Q: How does a nanobody grip a site made largely of small or nonpolar side chains and exposed backbone, with little charge? The target is a fibronectin type-III domain of human usherin.

Target sequence: FMIPPSVFPLSSYSLNISWEKPADNVTRGKVVGYDINMLSEQSPQQSIPMAFSQLLHTAKSQELSYTVEGLKPYRIYEFTITLCNSVGCVTSASGAGQTLAAAPA

Starting nanobody: DVQLVESGGGVVQPGGSLRLSCVASGYSLRYYSVGWYRQAPGKEREKVAHIYTGGLTIYADSAKGRFTISRDESKNTVYLQMNSLRPEDTAAYYCRALNVGRRLDYWGQGTLVTVSS

Predicted complex (target, then binder):
């Protein structure tokens, strides 16, 4: 299995997503890059949904980390990482993190 | 084969406590998010608590302050500690393990919790 990404709050509006380079038995070739898939946005104050998450946003990175901006405060976001070599792709388990609170409006 | 087995259900009086366990075999829960769900007779199944792979937890309003979900990776187990139990907590409780990236979705068979005087 590819290890899920770590998701850390940088601000009320941003998260840093980082992951480890997978072992050779996972990559099985030269890694051409990473996709960062944002799957869900959830308020911790609302009912917990039963449905699978929907792909909300995708970004690309050549590095082992990526900063997502333009997020809402005090929201839980869930991410997966897709790595590809020249033959195919594999997607990680999801990791989740929460943006910081912001002052009441 | 992958299996999830719940245990720890039973009959308790109102105000009592129970600790449910969800043990996986055939794979490591380290790479799954895990939720606890419950279903009372004649009602829809509802999510009670969820723990993400990074340890972040969320709870339904009915569970906040009374229930705690936790993970013990060394035992390949997720727990639901239920305190201050009430008759409305009576239900079959199920664990569900999800690996969204691999589209893997597993349910246990359930454990019955009855809260009555």

A: It has to fit nonpolar surfaces while finding partners for the polar groups it covers. All structures and outcomes here are model predictions, untested by experiment. Numbering is sequential along each chain, with no antibody scheme.

Q: Take binder Y31N with V100W. Y31 in CDR1 rests on target F1, I3 and P4, and V100 in CDR3 on target L39 and F52.

A: Predicted affinity is lower, and no reliable binding pose emerges. Losing a ring or adding bulk could be responsible; this variant cannot separate them.

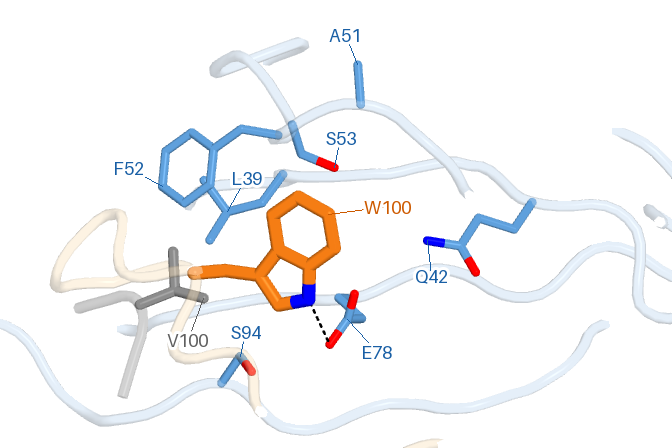
V100W near target L39 and F52, with the old side chain gray, the new one orange and target residues blue. These views use one predicted model apiece and draw its polar contacts as dashes; the description keeps to bonds found in a majority of the models.

Q: What about N99Y in CDR3, where the asparagine lies against target A93?

A: Predicted affinity is about the same. Tyrosine also meets A93, apparently gaining nothing from its size, and the parent sequence stays.

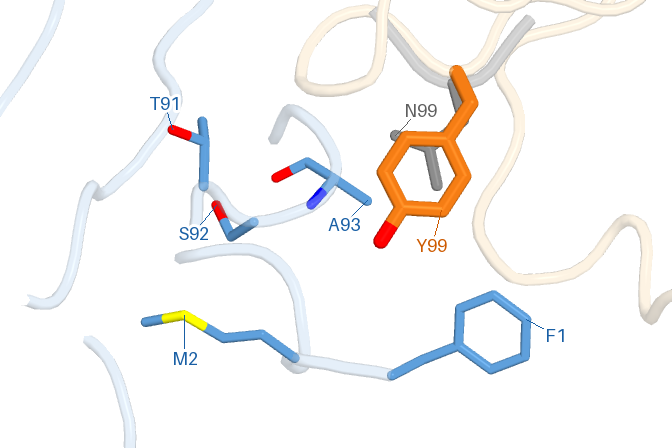
N99Y with target S92 and A93.

Q: Binder G101, also in CDR3, only grazes target T80, T91 and S92. What does G101S do?

A: It is expected to help, and joins the parent sequence. Serine itself just brushes target L39, S53, T80 and S92, but the pose shifts. Binder Y31 gains target A93 as N99 loses it, and framework K47 hydrogen-bonds to the backbone of target Q46 and S47. The benefit may be indirect, from a less flexible loop.

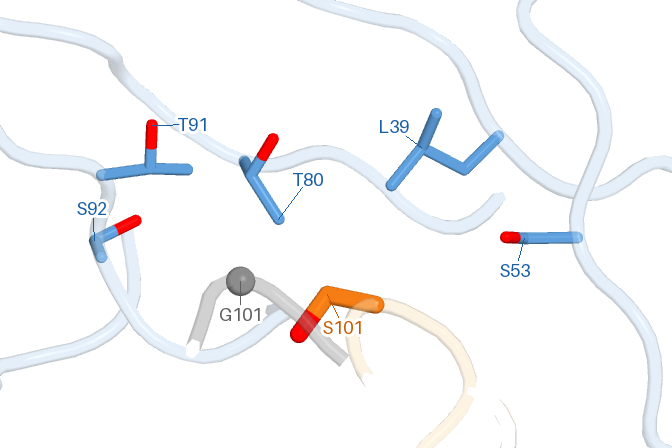
G101S among target L39, S53, T80 and S92.

Q: And R30K in CDR1, where arginine hardly reaches target I3?

A: Predicted affinity is essentially unchanged. Lysine finds no lasting contact, and binder V100 loses a backbone hydrogen bond to target S53. Position 30 seems peripheral, and R30 stays.

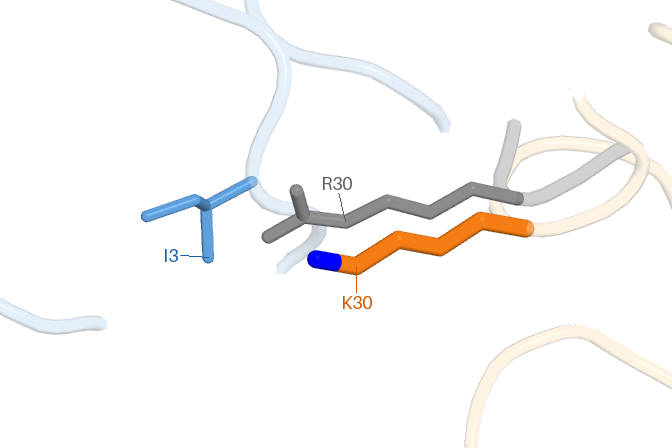
R30K beside target I3.

Q: Binder R96 in CDR3 hydrogen-bonds to the backbone of target P49. How does R96I fare?

A: This mutation is expected to hurt. Isoleucine makes no consistent contact, binder Y37 leaves P49, and K47 loses its bonds to target Q46 and S47. It is probably too short to hold this target loop.

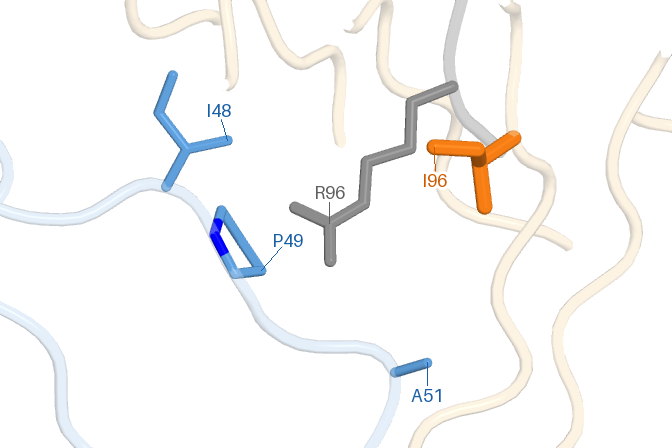
R96I near target I48, P49 and A51.

Q: What about V100W alone? Valine now lies against target S53 and bonds to it through the backbone.

A: Predicted affinity is lower. Tryptophan covers target L39, F52, S53 and Q54, but the backbone bond goes, and binder Y37 and L98 lose target P49 and A51. Despite some new contacts elsewhere, the large ring seems to unsettle its neighbors.

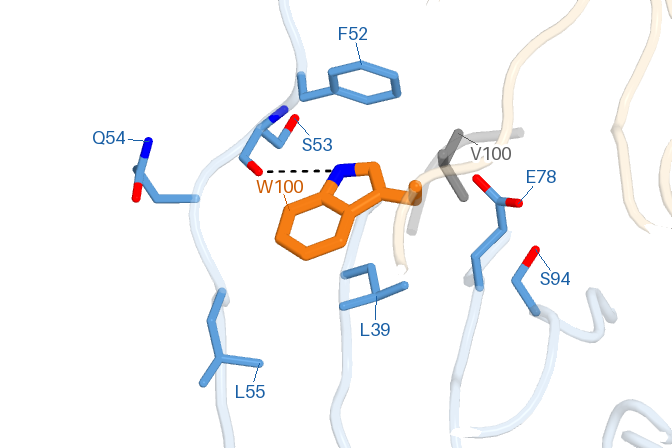
V100W with target L39, F52, S53 and Q54.

Q: In CDR2, binder L56 sits on target A96, G97 and Q98. What follows from L56N?

A: Predicted affinity is much lower, with no dependable pose. Asparagine is close to leucine in size but polar, which suggests this flat patch needs a nonpolar cover.

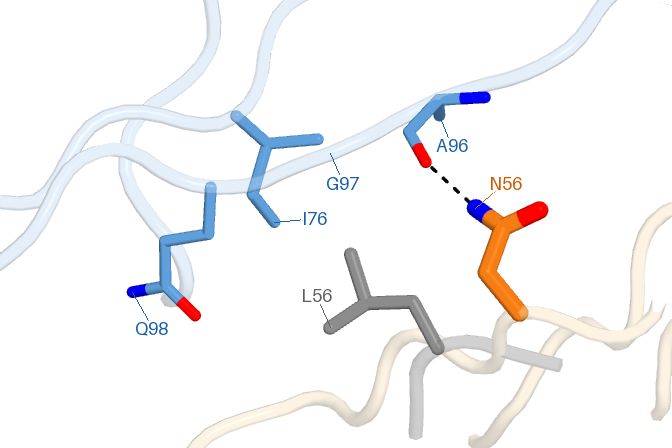
L56N near target A96, G97 and Q98.

Q: How about R96V, replacing the arginine that bonds to target P49?

A: Valine is expected to hurt. It keeps no steady contact, the pose moves, and binder Y37 and K47 lose the same contacts as with isoleucine. Short reach is again the likely cause.

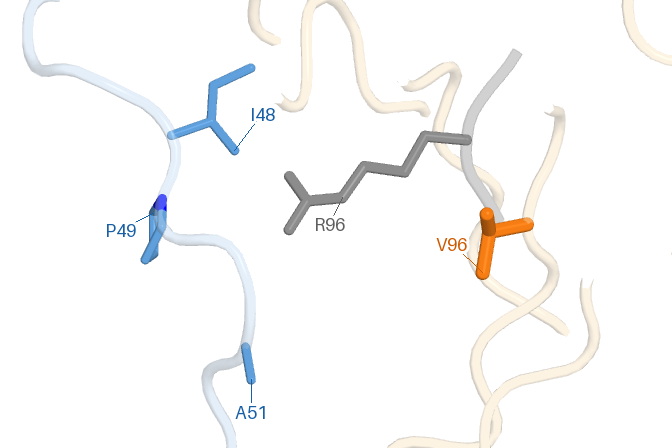
R96V near target I48, P49 and A51.

Q: And binder R30Y, at the arginine skimming target I3?

A: There is little change in predicted affinity. Tyrosine reaches target P4 and binder R103 meets target F52, while V100 loses its bond to S53. These may cancel, and the parent sequence keeps R30.

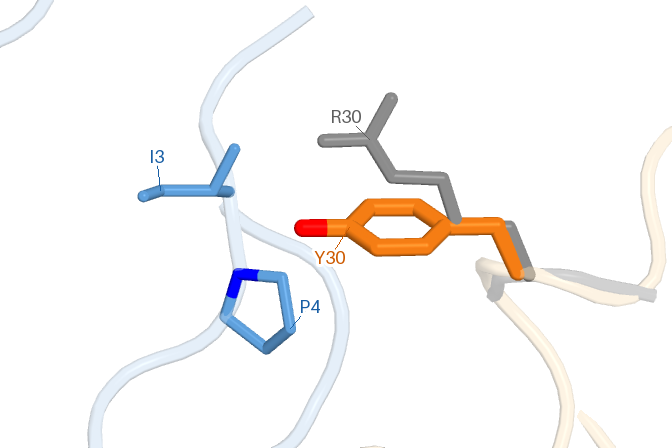
R30Y with target I3 and P4.

Q: Consider binder L56I with R96H. Leucine covers target A96, G97 and Q98, and arginine bonds to target P49.

A: Together they are expected to hurt. Isoleucine touches I76 and G97, while histidine meets M50 without the P49 bond. Binder K47 and V100 also lose hydrogen bonds, though S101 gains one. Either mutation could be the cause.

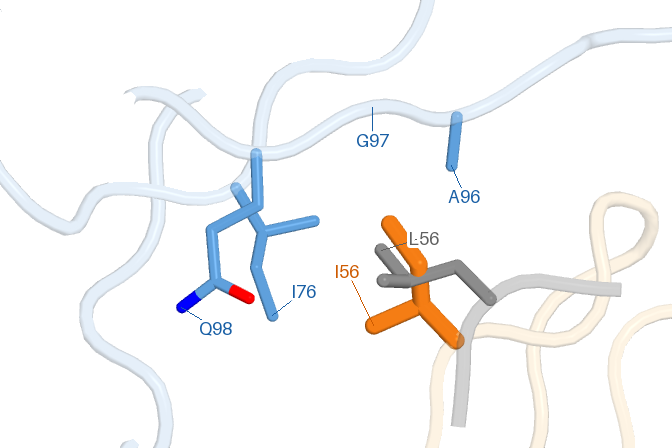
L56I with target I76, A96, G97 and Q98.

Q: Binder R103 in CDR3 hydrogen-bonds to the backbone of target S53. What happens with R103V?

A: Predicted affinity is far lower, and no convincing pose remains. Valine's side chain can neither reach as far nor donate a hydrogen bond, though an altered loop shape could also explain it.

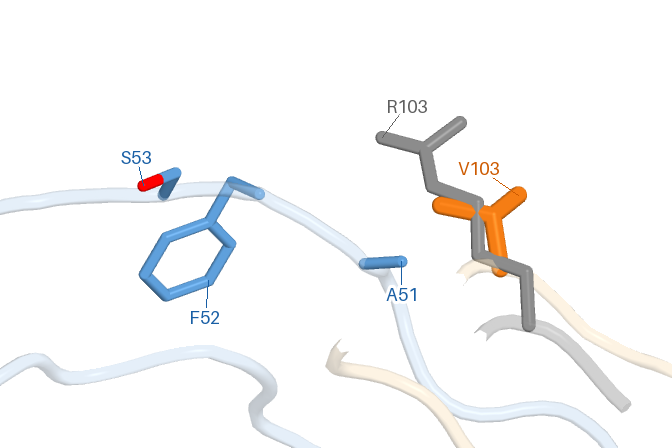
R103V near target A51, F52 and S53.

Q: What of binder V100R with S101A? Valine touches and backbone-bonds to target S53, and serine lightly contacts target L39, S53, T80 and S92.

A: Predicted affinity is higher, and both enter the parent sequence. Arginine keeps the S53 bond, forms a salt bridge with target E78, hydrogen-bonds to S40 and the M50 backbone, and lies along Q42. Alanine remains marginal, and binder R103 trades its S53 bond for contact with F52. Arginine's polar network is the plausible driver, but neither mutation is isolated.

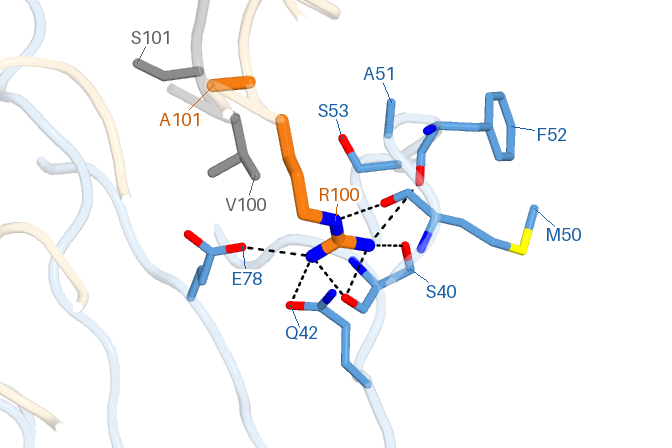
V100R and S101A with target S40, Q42, M50, S53 and E78.

Q: Now take binder L56V with A101H. Leucine rests on target A96 and G97, and alanine grazes target L39, S53 and T80.

A: The pair is expected to hurt badly, and yields no trustworthy pose. Valine may be too short, histidine too large, or both.

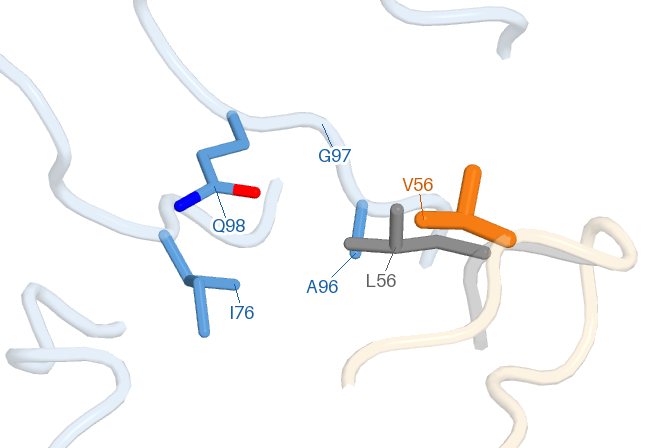
L56V near target A96, G97 and Q98.

Q: Binder R96 still bonds to the backbone of target P49. What does R96Y do?

A: It is expected to help, and the parent sequence takes it. Tyrosine lies against P49, and aromatic rings generally pair well with proline. It may supply the reach that isoleucine and valine lack, making the hydrogen bond dispensable. Binder Y31 also gains target P4, and R100 settles against L39 and S40, although some contacts are lost, including binder Y52's bond to Q42.

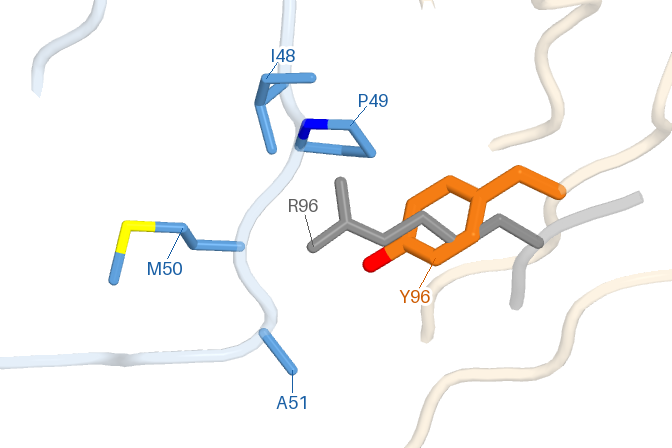
R96Y with target I48, P49, M50 and A51.

Q: And binder Y96R with R100L? Tyrosine sits on target P49, while arginine pairs with target E78, touches L39 and S40, and bonds to M50, F52 and S53.

A: Predicted affinity is lower. R96 regains its P49 bond. Leucine touches A51, F52, S53 and E78 and keeps the S53 bond, but loses the salt bridge and the other hydrogen bonds. Reversing R96Y could itself explain the drop, so leucine's share is uncertain.

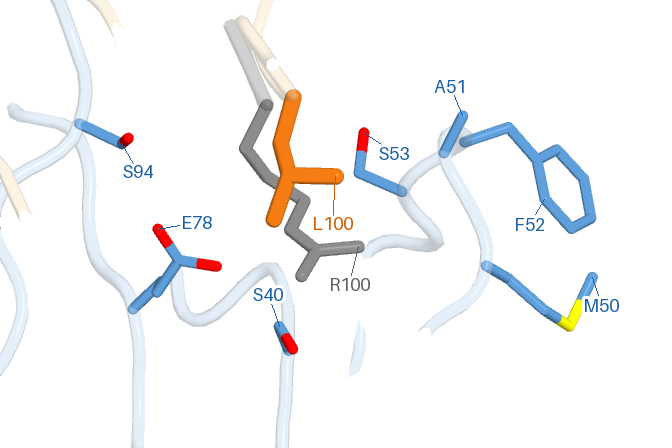
R100L with target A51, F52, S53 and E78.

Q: What about binder R100Y alone, at the arginine linking target E78 with M50, F52 and S53?

A: Predicted affinity is much lower. Tyrosine lies on L39 and F52 without the salt bridge or hydrogen bonds, and binder K47 and D105 lose target P44 and A51. As with tryptophan, a bulky ring seems a poor substitute for polar bonding here.

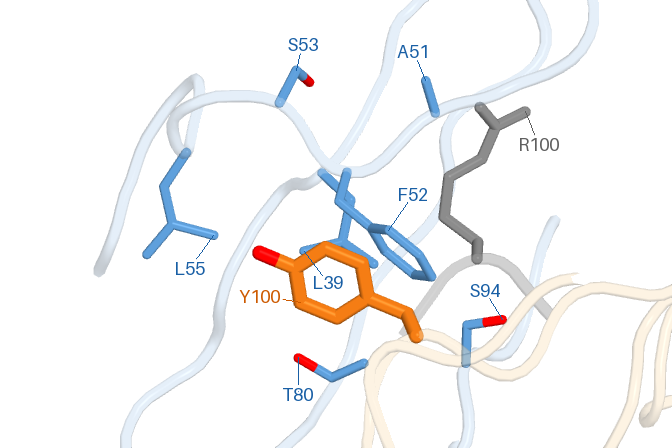
R100Y with target L39, F52 and S53.

Q: Which design comes out best overall?

A: The one carrying R96Y, V100R and G101A, the last by way of serine. Its predicted affinity is much higher than the starting design's, with moderate confidence in the modelled interface.

Final nanobody: DVQLVESGGGVVQPGGSLRLSCVASGYSLRYYSVGWYRQAPGKEREKVAHIYTGGLTIYADSAKGRFTISRDESKNTVYLQMNSLRPEDTAAYYCYALNRARRLDYWGQGTLVTVSS

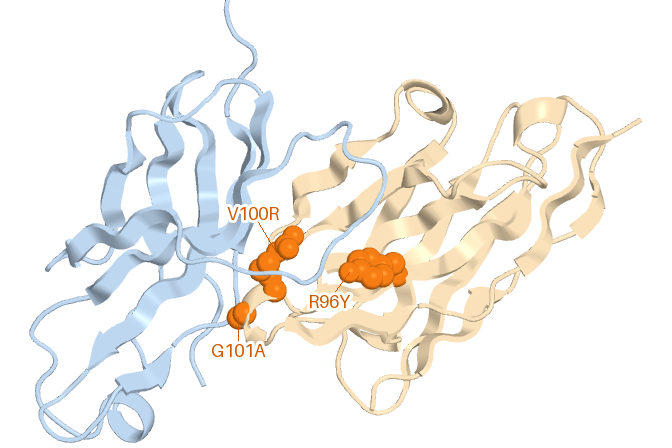
The final complex, with the target pale blue, the binder pale orange and side chains that differ from the start as orange spheres.

Q: What does this target want from a binder?

A: The predictions favor arginine at binder position 100, reaching target E78 and nearby backbone, and tyrosine at 96, joining framework Y37 and W107 on target P49. They favor keeping leucine at 56 over target A96, G97 and Q98, and arginine at 103, although its contacts vary. Small residues appear to suit 101, while 30 and 99 tolerate the changes tried.

Binder Y31, K47, Y52, T53 and I58 also carry the modelled interface, but none is mutated alone. The predictions argue against short branched residues at 96 or 103, asparagine at 56, and large aromatics at 100, even when those rings add contacts.